# Mutating a nanobody against a bacterial exonuclease domain protein

The target is an exonuclease domain-containing protein from Alphaproteobacteria, and the sequence used here may be just one domain of it. The binding site is mostly helical, with additional residues from a strand and from loops.

Target sequence: MLKRKAADVIASLPWPLVMIDFEASSLDPAGYPIEVGLAVWPRPDEPIKGWSALICPTKAWIRDGHWSPASAKVHGLHGRDLVASGWPAERVARTLNAVVWPCGTAWCDGGPYDAQWARMLFRAANVGPTFVLDDWHRLAMTLGKVARERALTRLICRPAKHRARADAEQLLLALADAAEIEVGPVEDLNVARA

The binder is a 120-residue nanobody with this starting sequence: QVQLVETGGGLVQAGGSLRLSCAASGNIFSIEIMGWFRQAPGKQRELVAAIFNSGRTYYADSVKGRFTISRDNTKGSVYLQMNSLKPEDTAVYYCAALERYSKGGTWDYWGRGTQVTVSS

Structure prediction before any mutation:
């Protein structure tokens, strides 16, 4: 009914707004996280900023984990890329903590999969998370029907092939659409060394 | 459960029109979005048009202005009016329904598809 309702709901959230997405070696229970992406929206009048890192798999993940050819087609990553360019689990976990800490919540749309991959990451890092994951879809339900439909229109058009940063950015852009807030081009999030 | 059955496909000359129908049965009141996908031989399946239960619509750029999606919420039926058809529109057209958007954008229910062939 009113665009003010969705904008009011979004304004009342714990800012900055942070979206998180994981890519994994497989959707099998033995799958492990291989890439993480963040999108941060500092204030409604500022650009969304994105960041991602490949995650160097632990020896245990390589030994015991599952690598799906089907998942590889979706993300386009190879184990060689993870070893060559991936960050150690501890560095990734500390970076996530530092980025999300001020608001304490990172939103995701992967449900139990994202939750499991986050747990694997933080366990491998031997670091406690400073934030909770929450469900983007639950948030979207609070916006009202028309606003939620604006957000979903963006998401149903997403390309089939995903990378973690791009997916996290689309979740924030979808909220901006719901609130009818125009945002400029997405910028790079400058993360300090964790 | 929701079942979807497409009708209305066939052979048509370029420039012609077809109207596809999708009959939905089962627990149709849980559906948020219905839509039409198409898949040409050797190509990936693509979303052509979608309609929300509020009447909000989406169209792929390739069909905008030529195709119109509509929905009868009381019957759970969805229609795709396809005008000014081109040979590039040749594909199997699938009706699909989504109860709730989830990761990856996978839709929950699919019809078996109906062939549309557009000849020069």

Residues are numbered sequentially along each chain, not by an antibody scheme. Every structure and binding outcome here is a computed prediction, with no laboratory measurement behind it.

In the starting model, the binder's Glu32, in CDR1, forms a salt bridge with target Arg148, and framework residue Leu47 rests on target Ile156. In CDR2, Phe52 covers target Glu149, Leu152 and Thr153, while Ser54, Arg56 and Tyr58 meet the same helical stretch. In CDR3, Tyr101 lies against target His137, Leu152, Leu155 and Ile156, and Lys103 reaches target Asp109.

Each round mutates the best design so far, called the incumbent, and is judged against it. All mutations are in the binder.

Round 1. Q: What do Phe52Ile in CDR2 and Ser102Pro in CDR3 do? A: Predicted binding is much weaker, and the starting design stays. Phe52 had offered the target helix a broad ring, whereas Ser102 only grazed target His137. The variant cannot be placed reliably, so its contacts are unknown. Isoleucine may cover the helix less well, or proline may distort CDR3.

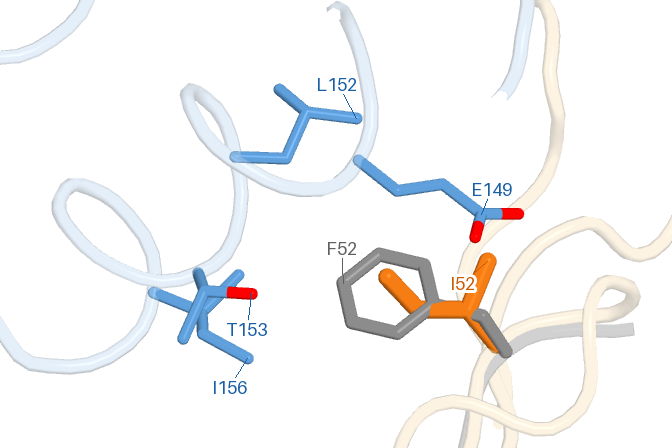
Phe52Ile overlaid on the earlier pose near target Glu149, Leu152, Thr153 and Ile156, with the old side chain gray, the new one orange and target residues blue. In every panel, a dashed line is a polar contact in that particular model; the text follows the consensus of the predictions, so the two can differ.

Round 2. Q: How does Thr57Ala in CDR2 fare with Gly104Val and Thr106Glu in CDR3? A: Predicted binding is improved, and this becomes the incumbent. Gly104 only brushed target Arg158 and His162, but valine settles against target Leu155 and Ile156. Tyr101 trades target Leu152 and Leu155 for Met141, and Ser102 gains a backbone hydrogen bond to target His137. Position 57 still has no lasting contact and Glu106 just reaches target His162, so valine's hydrophobic packing is the likeliest contributor, though it is not tested alone.

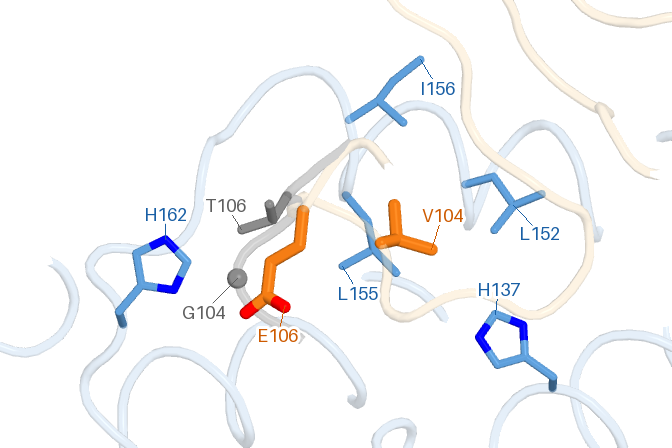
Gly104Val and Thr106Glu near target Leu155, Ile156 and His162, with the old binder overlaid on the new pose.

Round 3. Q: What follows from Arg56Asn in CDR2 plus Leu98Met and Glu106Lys in CDR3? A: The trio reduces predicted binding and is dropped. Arg56's salt bridge and packing with target Glu149 give way to a hydrogen bond, and position 106 loses its light touch on target His162. Met98 now lies against target Ile156, while Val104 leaves that residue for target Asp109 and Trp136. Lys103 also loses its packing on target Asp109, so the rearrangement may cost more than it gains.

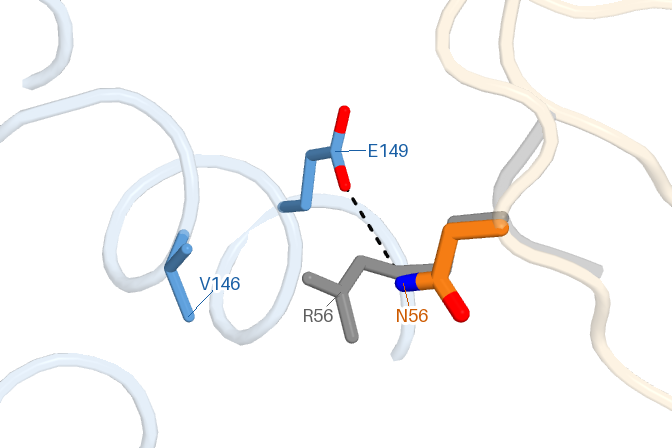
Arg56Asn beside target Val146 and Glu149.

Round 4. Q: What if three aromatic residues become amides, through Phe52Asn, Tyr58Gln and Tyr101Gln? A: Predicted binding is far weaker, so the incumbent holds. The rings had covered target Glu149 and Leu152, Thr153 and Cys157, and His137 and Met141, respectively. No trustworthy pose emerges, and the smaller polar groups plausibly cannot replace so much packing at once.

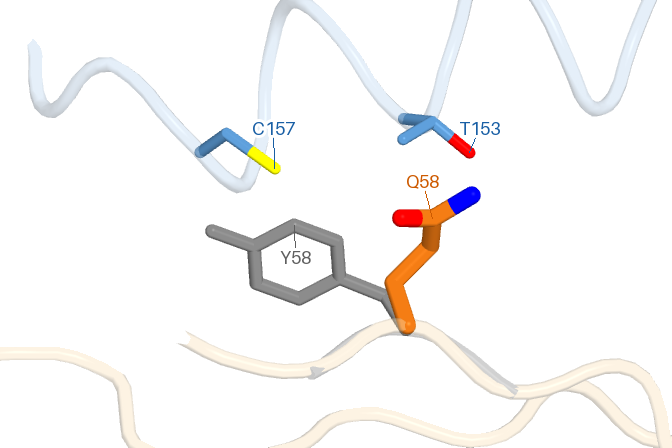
Tyr58Gln overlaid on the earlier pose, with target Thr153 and Cys157.

Round 5. Q: What is the effect of Tyr101Gly and Asp108Asn, both in CDR3? A: Predicted binding is essentially unchanged, and neither is adopted. Without the ring, position 101 loses target Met141 and only skims His137. Position 108 has no steady contact either way, while Ser54 picks up packing against target Lys145. The Tyr101 side chain therefore seems dispensable in this incumbent.

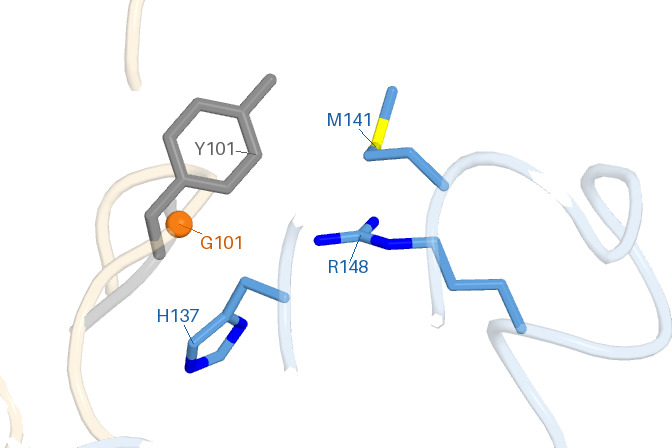
Tyr101Gly near target His137, Met141 and Arg148.

Round 6. Q: How about Glu32Ile in CDR1 with Phe52Trp and Ser54His in CDR2? A: This set sharply reduces predicted binding and is discarded. Isoleucine cannot keep the salt bridge to target Arg148. Larger rings replace both Phe52 and the serine that hydrogen-bonded to target Glu149, which might crowd the helix, but there is no dependable pose to check.

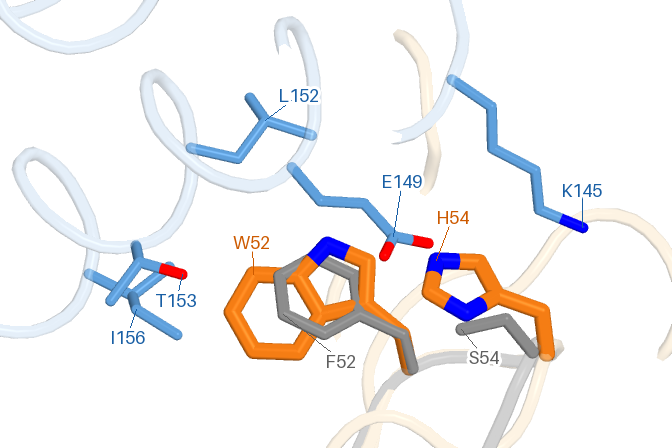
Phe52Trp and Ser54His overlaid on the earlier pose, near target Lys145, Glu149, Leu152 and Thr153.

Round 7. Q: What happens when Glu32Lys and Glu106Arg reverse two charges? A: Predicted binding is much weaker, and both glutamates stay. Neither new side chain holds a target contact, although Leu47 gains one with target Cys157. Glu106 had only grazed target His162, so the likelier cause is at position 32, where a positive charge replaces the partner of target Arg148.

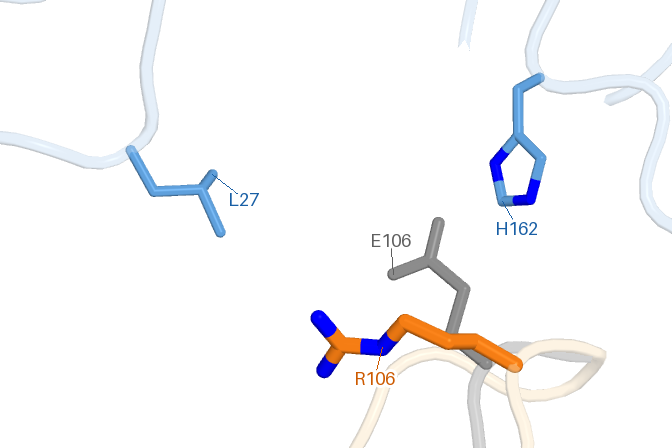
Glu106Arg with target Leu27 and His162.

Round 8. Q: Where do Glu32Ala and Tyr101Asn lead? A: They lead to far weaker predicted binding, and the incumbent remains. Alanine loses the salt bridge to target Arg148, and Asn101 keeps only a faint contact with target His137. Since removing the Tyr101 ring is tolerated in round 5, suspicion falls mainly on the loss of Glu32.

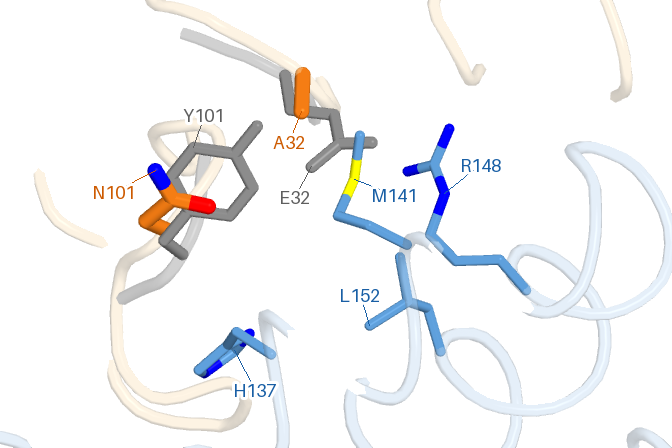
Tyr101Asn and Glu32Ala near target His137, Met141, Arg148 and Leu152.

Round 9. Q: What comes of Tyr58Asn with Tyr101Asp? A: Predicted binding stays about level, so nothing is carried forward. Asn58 loses target Cys157 but still packs against Thr153 and adds a hydrogen bond to it. Asp101 gives up target Met141 while making a backbone hydrogen bond to His137 and a salt bridge to Arg148. These polar gains may offset the lost packing, which includes Leu47's contact with target Ile156.

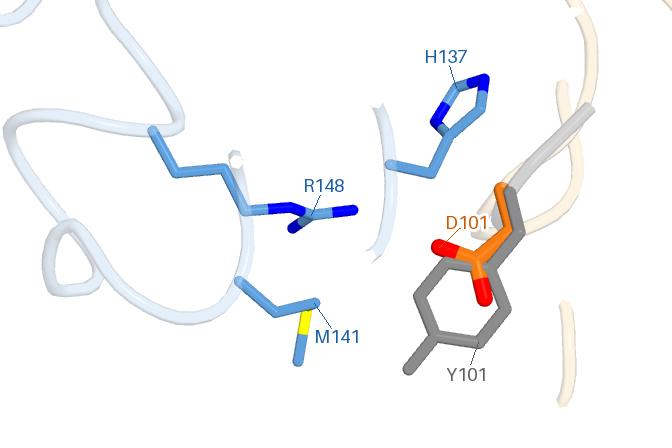
Tyr101Asp beside target His137, Met141 and Arg148.

Round 10. Q: How does CDR3 respond to Leu98Phe, Arg100Tyr and Lys103Arg? A: Predicted binding is reduced, and the variant is set aside. Leu98 and Arg100 had lightly touched target Ile156 and Arg148, respectively, and neither new ring finds a steady partner. Arg103 keeps the salt bridge to target Asp21 but not the packing on Asp109, and Val104 comes off target Ile156. The added bulk may shift the loop.

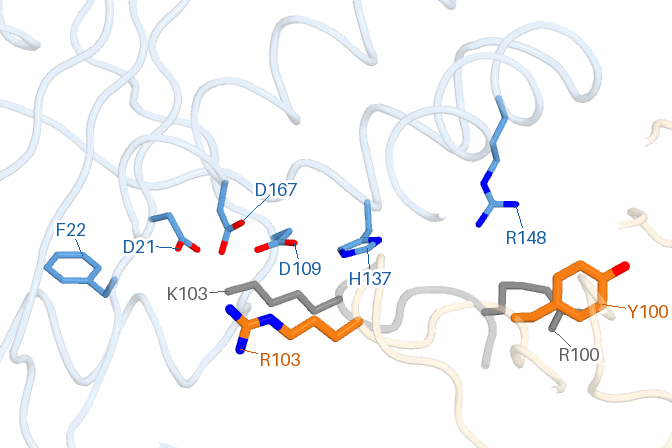
Lys103Arg and Arg100Tyr near target Asp21, Asp109, His137 and Arg148.

Round 11. Q: What do Glu32Ile, Tyr58Trp and Lys103Tyr do together? A: They weaken predicted binding and are not kept. Ile32 only skims target Arg148 and Leu152, while Trp58 retains the contacts with target Thr153 and Cys157. Tyr103 leaves target Asp21 and Asp109 for Gly110 and Tyr113, and Val104 loses target Ile156. The new packing apparently does not repay the salt bridges lost at positions 32 and 103.

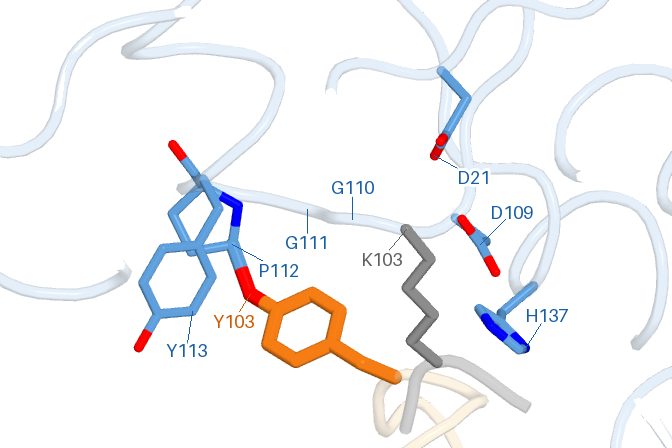
Lys103Tyr among target Asp21, Asp109, Gly110 and Tyr113.

Round 12. Q: What about Phe52His paired with Val104Phe? A: Predicted binding is greatly reduced, leaving the incumbent in place. The original residues covered target Glu149 and the hydrophobic group of Leu152, Leu155 and Ile156. Histidine may be too polar at 52, or phenylalanine too large at 104, but the variant's placement is too uncertain to tell.

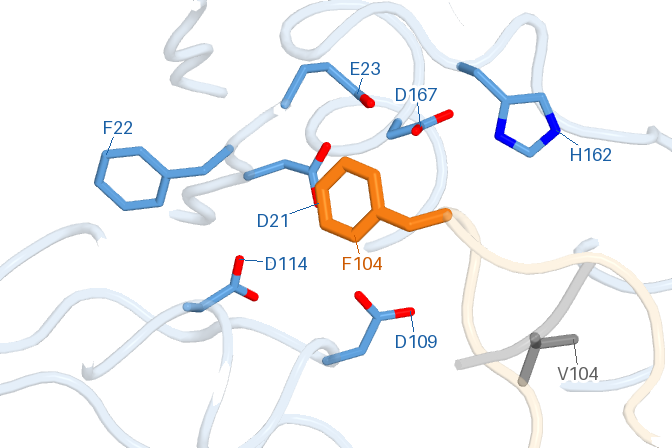
Val104Phe overlaid on the earlier pose, near target Asp21, Glu23, Asp109 and His162.

Round 13. Q: How do Glu32Asp, Phe52Tyr and Tyr101Leu compare with the incumbent? A: Predicted binding is weaker, and all three are dropped. Asp32 still pairs with target Arg148. Tyr52 keeps the ring's packing and adds hydrogen bonds to target Glu149 and Thr153, while Leu101 loses target Met141 and scarcely meets His137. Given the earlier tolerance at position 101, these contacts do not readily explain the decline.

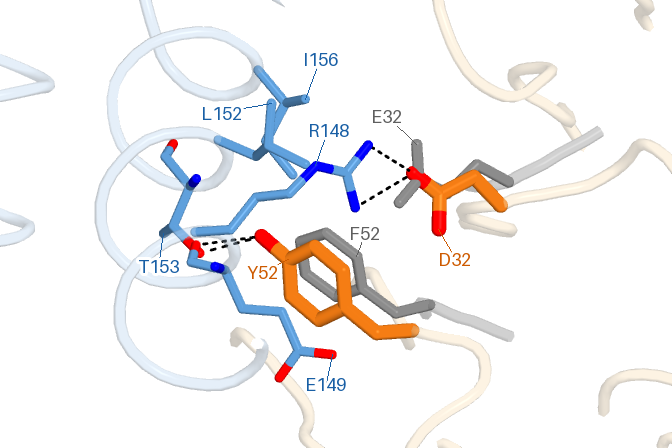
Phe52Tyr and Glu32Asp with target Arg148, Glu149, Leu152 and Thr153.

Round 14. Q: What results from the reversion Ala57Thr together with Lys103Arg? A: There is no appreciable change in predicted binding, and the incumbent stands. Position 57 remains without steady contact. Arg103 keeps the salt bridge to target Asp21 and adds others to Asp109 and Asp167, but it also sits near the positive target Arg158. Repulsion may cancel the benefit of the extra pairing.

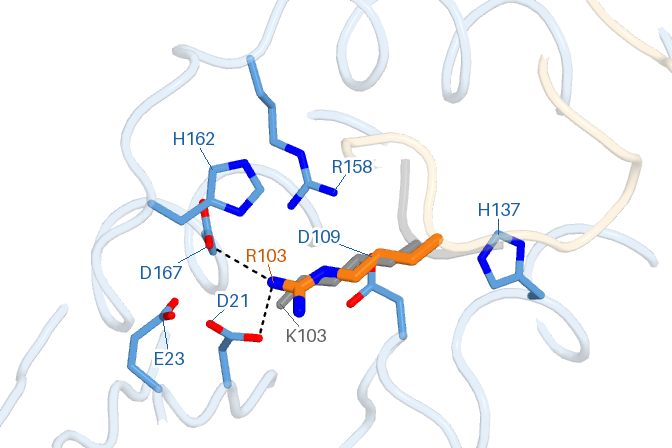
Lys103Arg among target Asp21, Asp109, Arg158 and Asp167.

Round 15. Q: What is the outcome of Glu32Ser and Ser102Asp? A: Predicted binding falls steeply, and the pair is rejected. Serine cannot form Glu32's salt bridge with target Arg148, and aspartate adds a charge where Ser102 made a backbone hydrogen bond to target His137. The model finds no convincing pose, but the result fits the other losses involving Glu32.

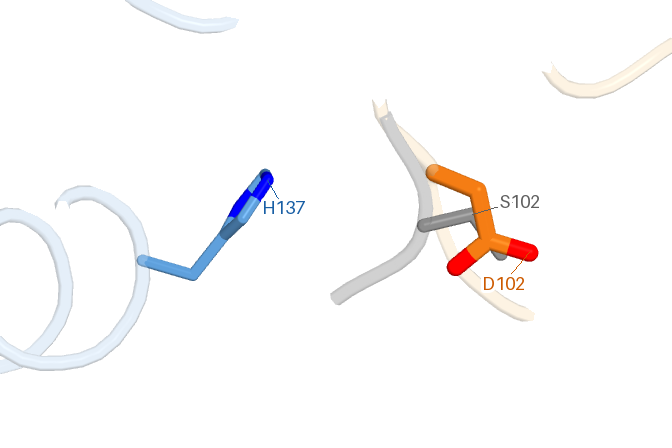
Ser102Asp beside target His137.

Round 16. Q: How does CDR2 respond to Asn53Asp and Arg56Tyr? A: Predicted binding is stronger, making this the new incumbent. Position 53 has no steady target contact before or after. Tyr56 lies against target Glu149 as arginine did, but without the salt bridge, so the contacts alone do not explain the gain. The ring may fit the helix better, or the lower positive charge may suit a surface bearing target Lys145 and Arg148. Neither mutation can be credited separately.

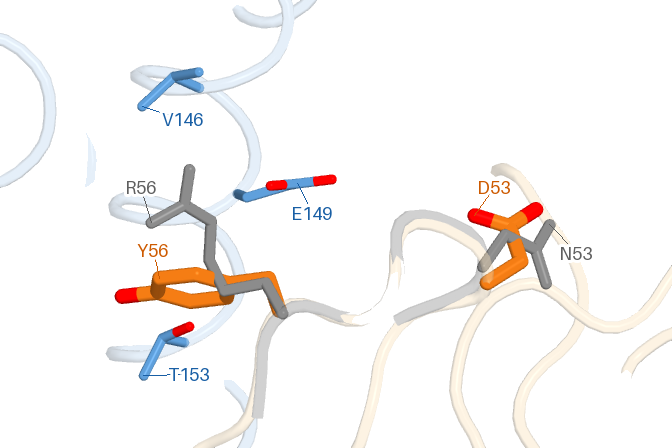
Arg56Tyr and Asn53Asp near target Val146, Glu149 and Thr153.

Round 17. Q: What happens with Ile33Lys, Tyr58Phe and Val104Met, one in each CDR? A: Much weaker predicted binding results, and the incumbent is retained. Ile33 and Val104 had both rested on target Ile156, and Tyr58 on target Thr153 and Cys157. A charge beside that hydrophobic isoleucine is a plausible problem, as is methionine's length, though no reliable pose supports either idea.

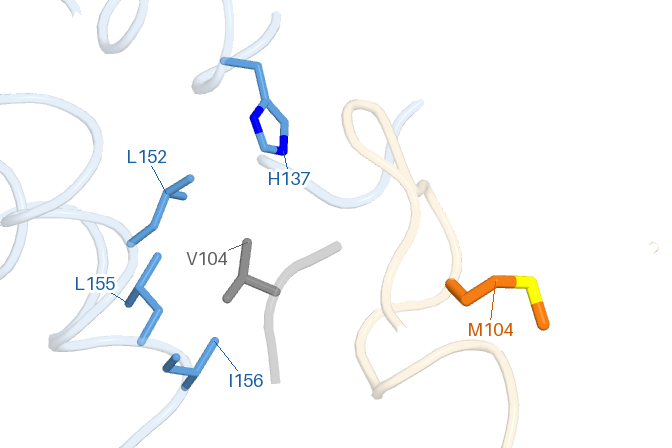
Val104Met overlaid on the earlier pose, near target His137, Leu152, Leu155 and Ile156.

The best design overall comes from round 16 and carries Asn53Asp, Arg56Tyr, Thr57Ala, Gly104Val and Thr106Glu. Its predicted binding is much stronger than that of the starting nanobody, and its interface is modelled with confidence.

Final sequence: QVQLVETGGGLVQAGGSLRLSCAASGNIFSIEIMGWFRQAPGKQRELVAAIFDSGYAYYADSVKGRFTISRDNTKGSVYLQMNSLKPEDTAVYYCAALERYSKVGEWDYWGRGTQVTVSS

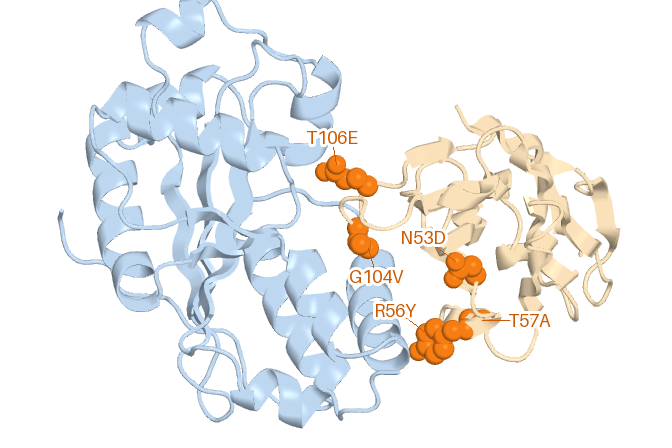
The whole final complex, with the target pale blue, the binder pale orange and the side chains that differ from the start as orange spheres.

So what does this target want from a binder? Mutations always come in groups here, so preferences at single positions are inferences. The predictions most consistently favor glutamate at binder position 32, paired with target Arg148, and phenylalanine at 52, against target Glu149 and Leu152. Every variant altering either has weaker predicted binding, even the one with the similar residues aspartate and tyrosine.

They also favor hydrophobic cover for target Ile156, supplied by the binder's Ile33, Leu47, Trp107 and a compact valine at 104. Position 103 suits a positive side chain facing target Asp21, with arginine offering no clear advantage over lysine. Along the helix, the favored CDR2 sets Ser54 and Tyr56 against target Glu149, accompanied by Asp53. In CDR3, Ser102 makes a backbone hydrogen bond to target His137, and Glu106 rests on target His162.

Binder positions 58 and 101 appear more forgiving, since some variants replace their tyrosines with predicted binding about unchanged. The predictions argue against removing the acid at 32, stripping several aromatic rings at once, adding bulk at several CDR3 positions together, or putting a charge against the target's hydrophobic patch.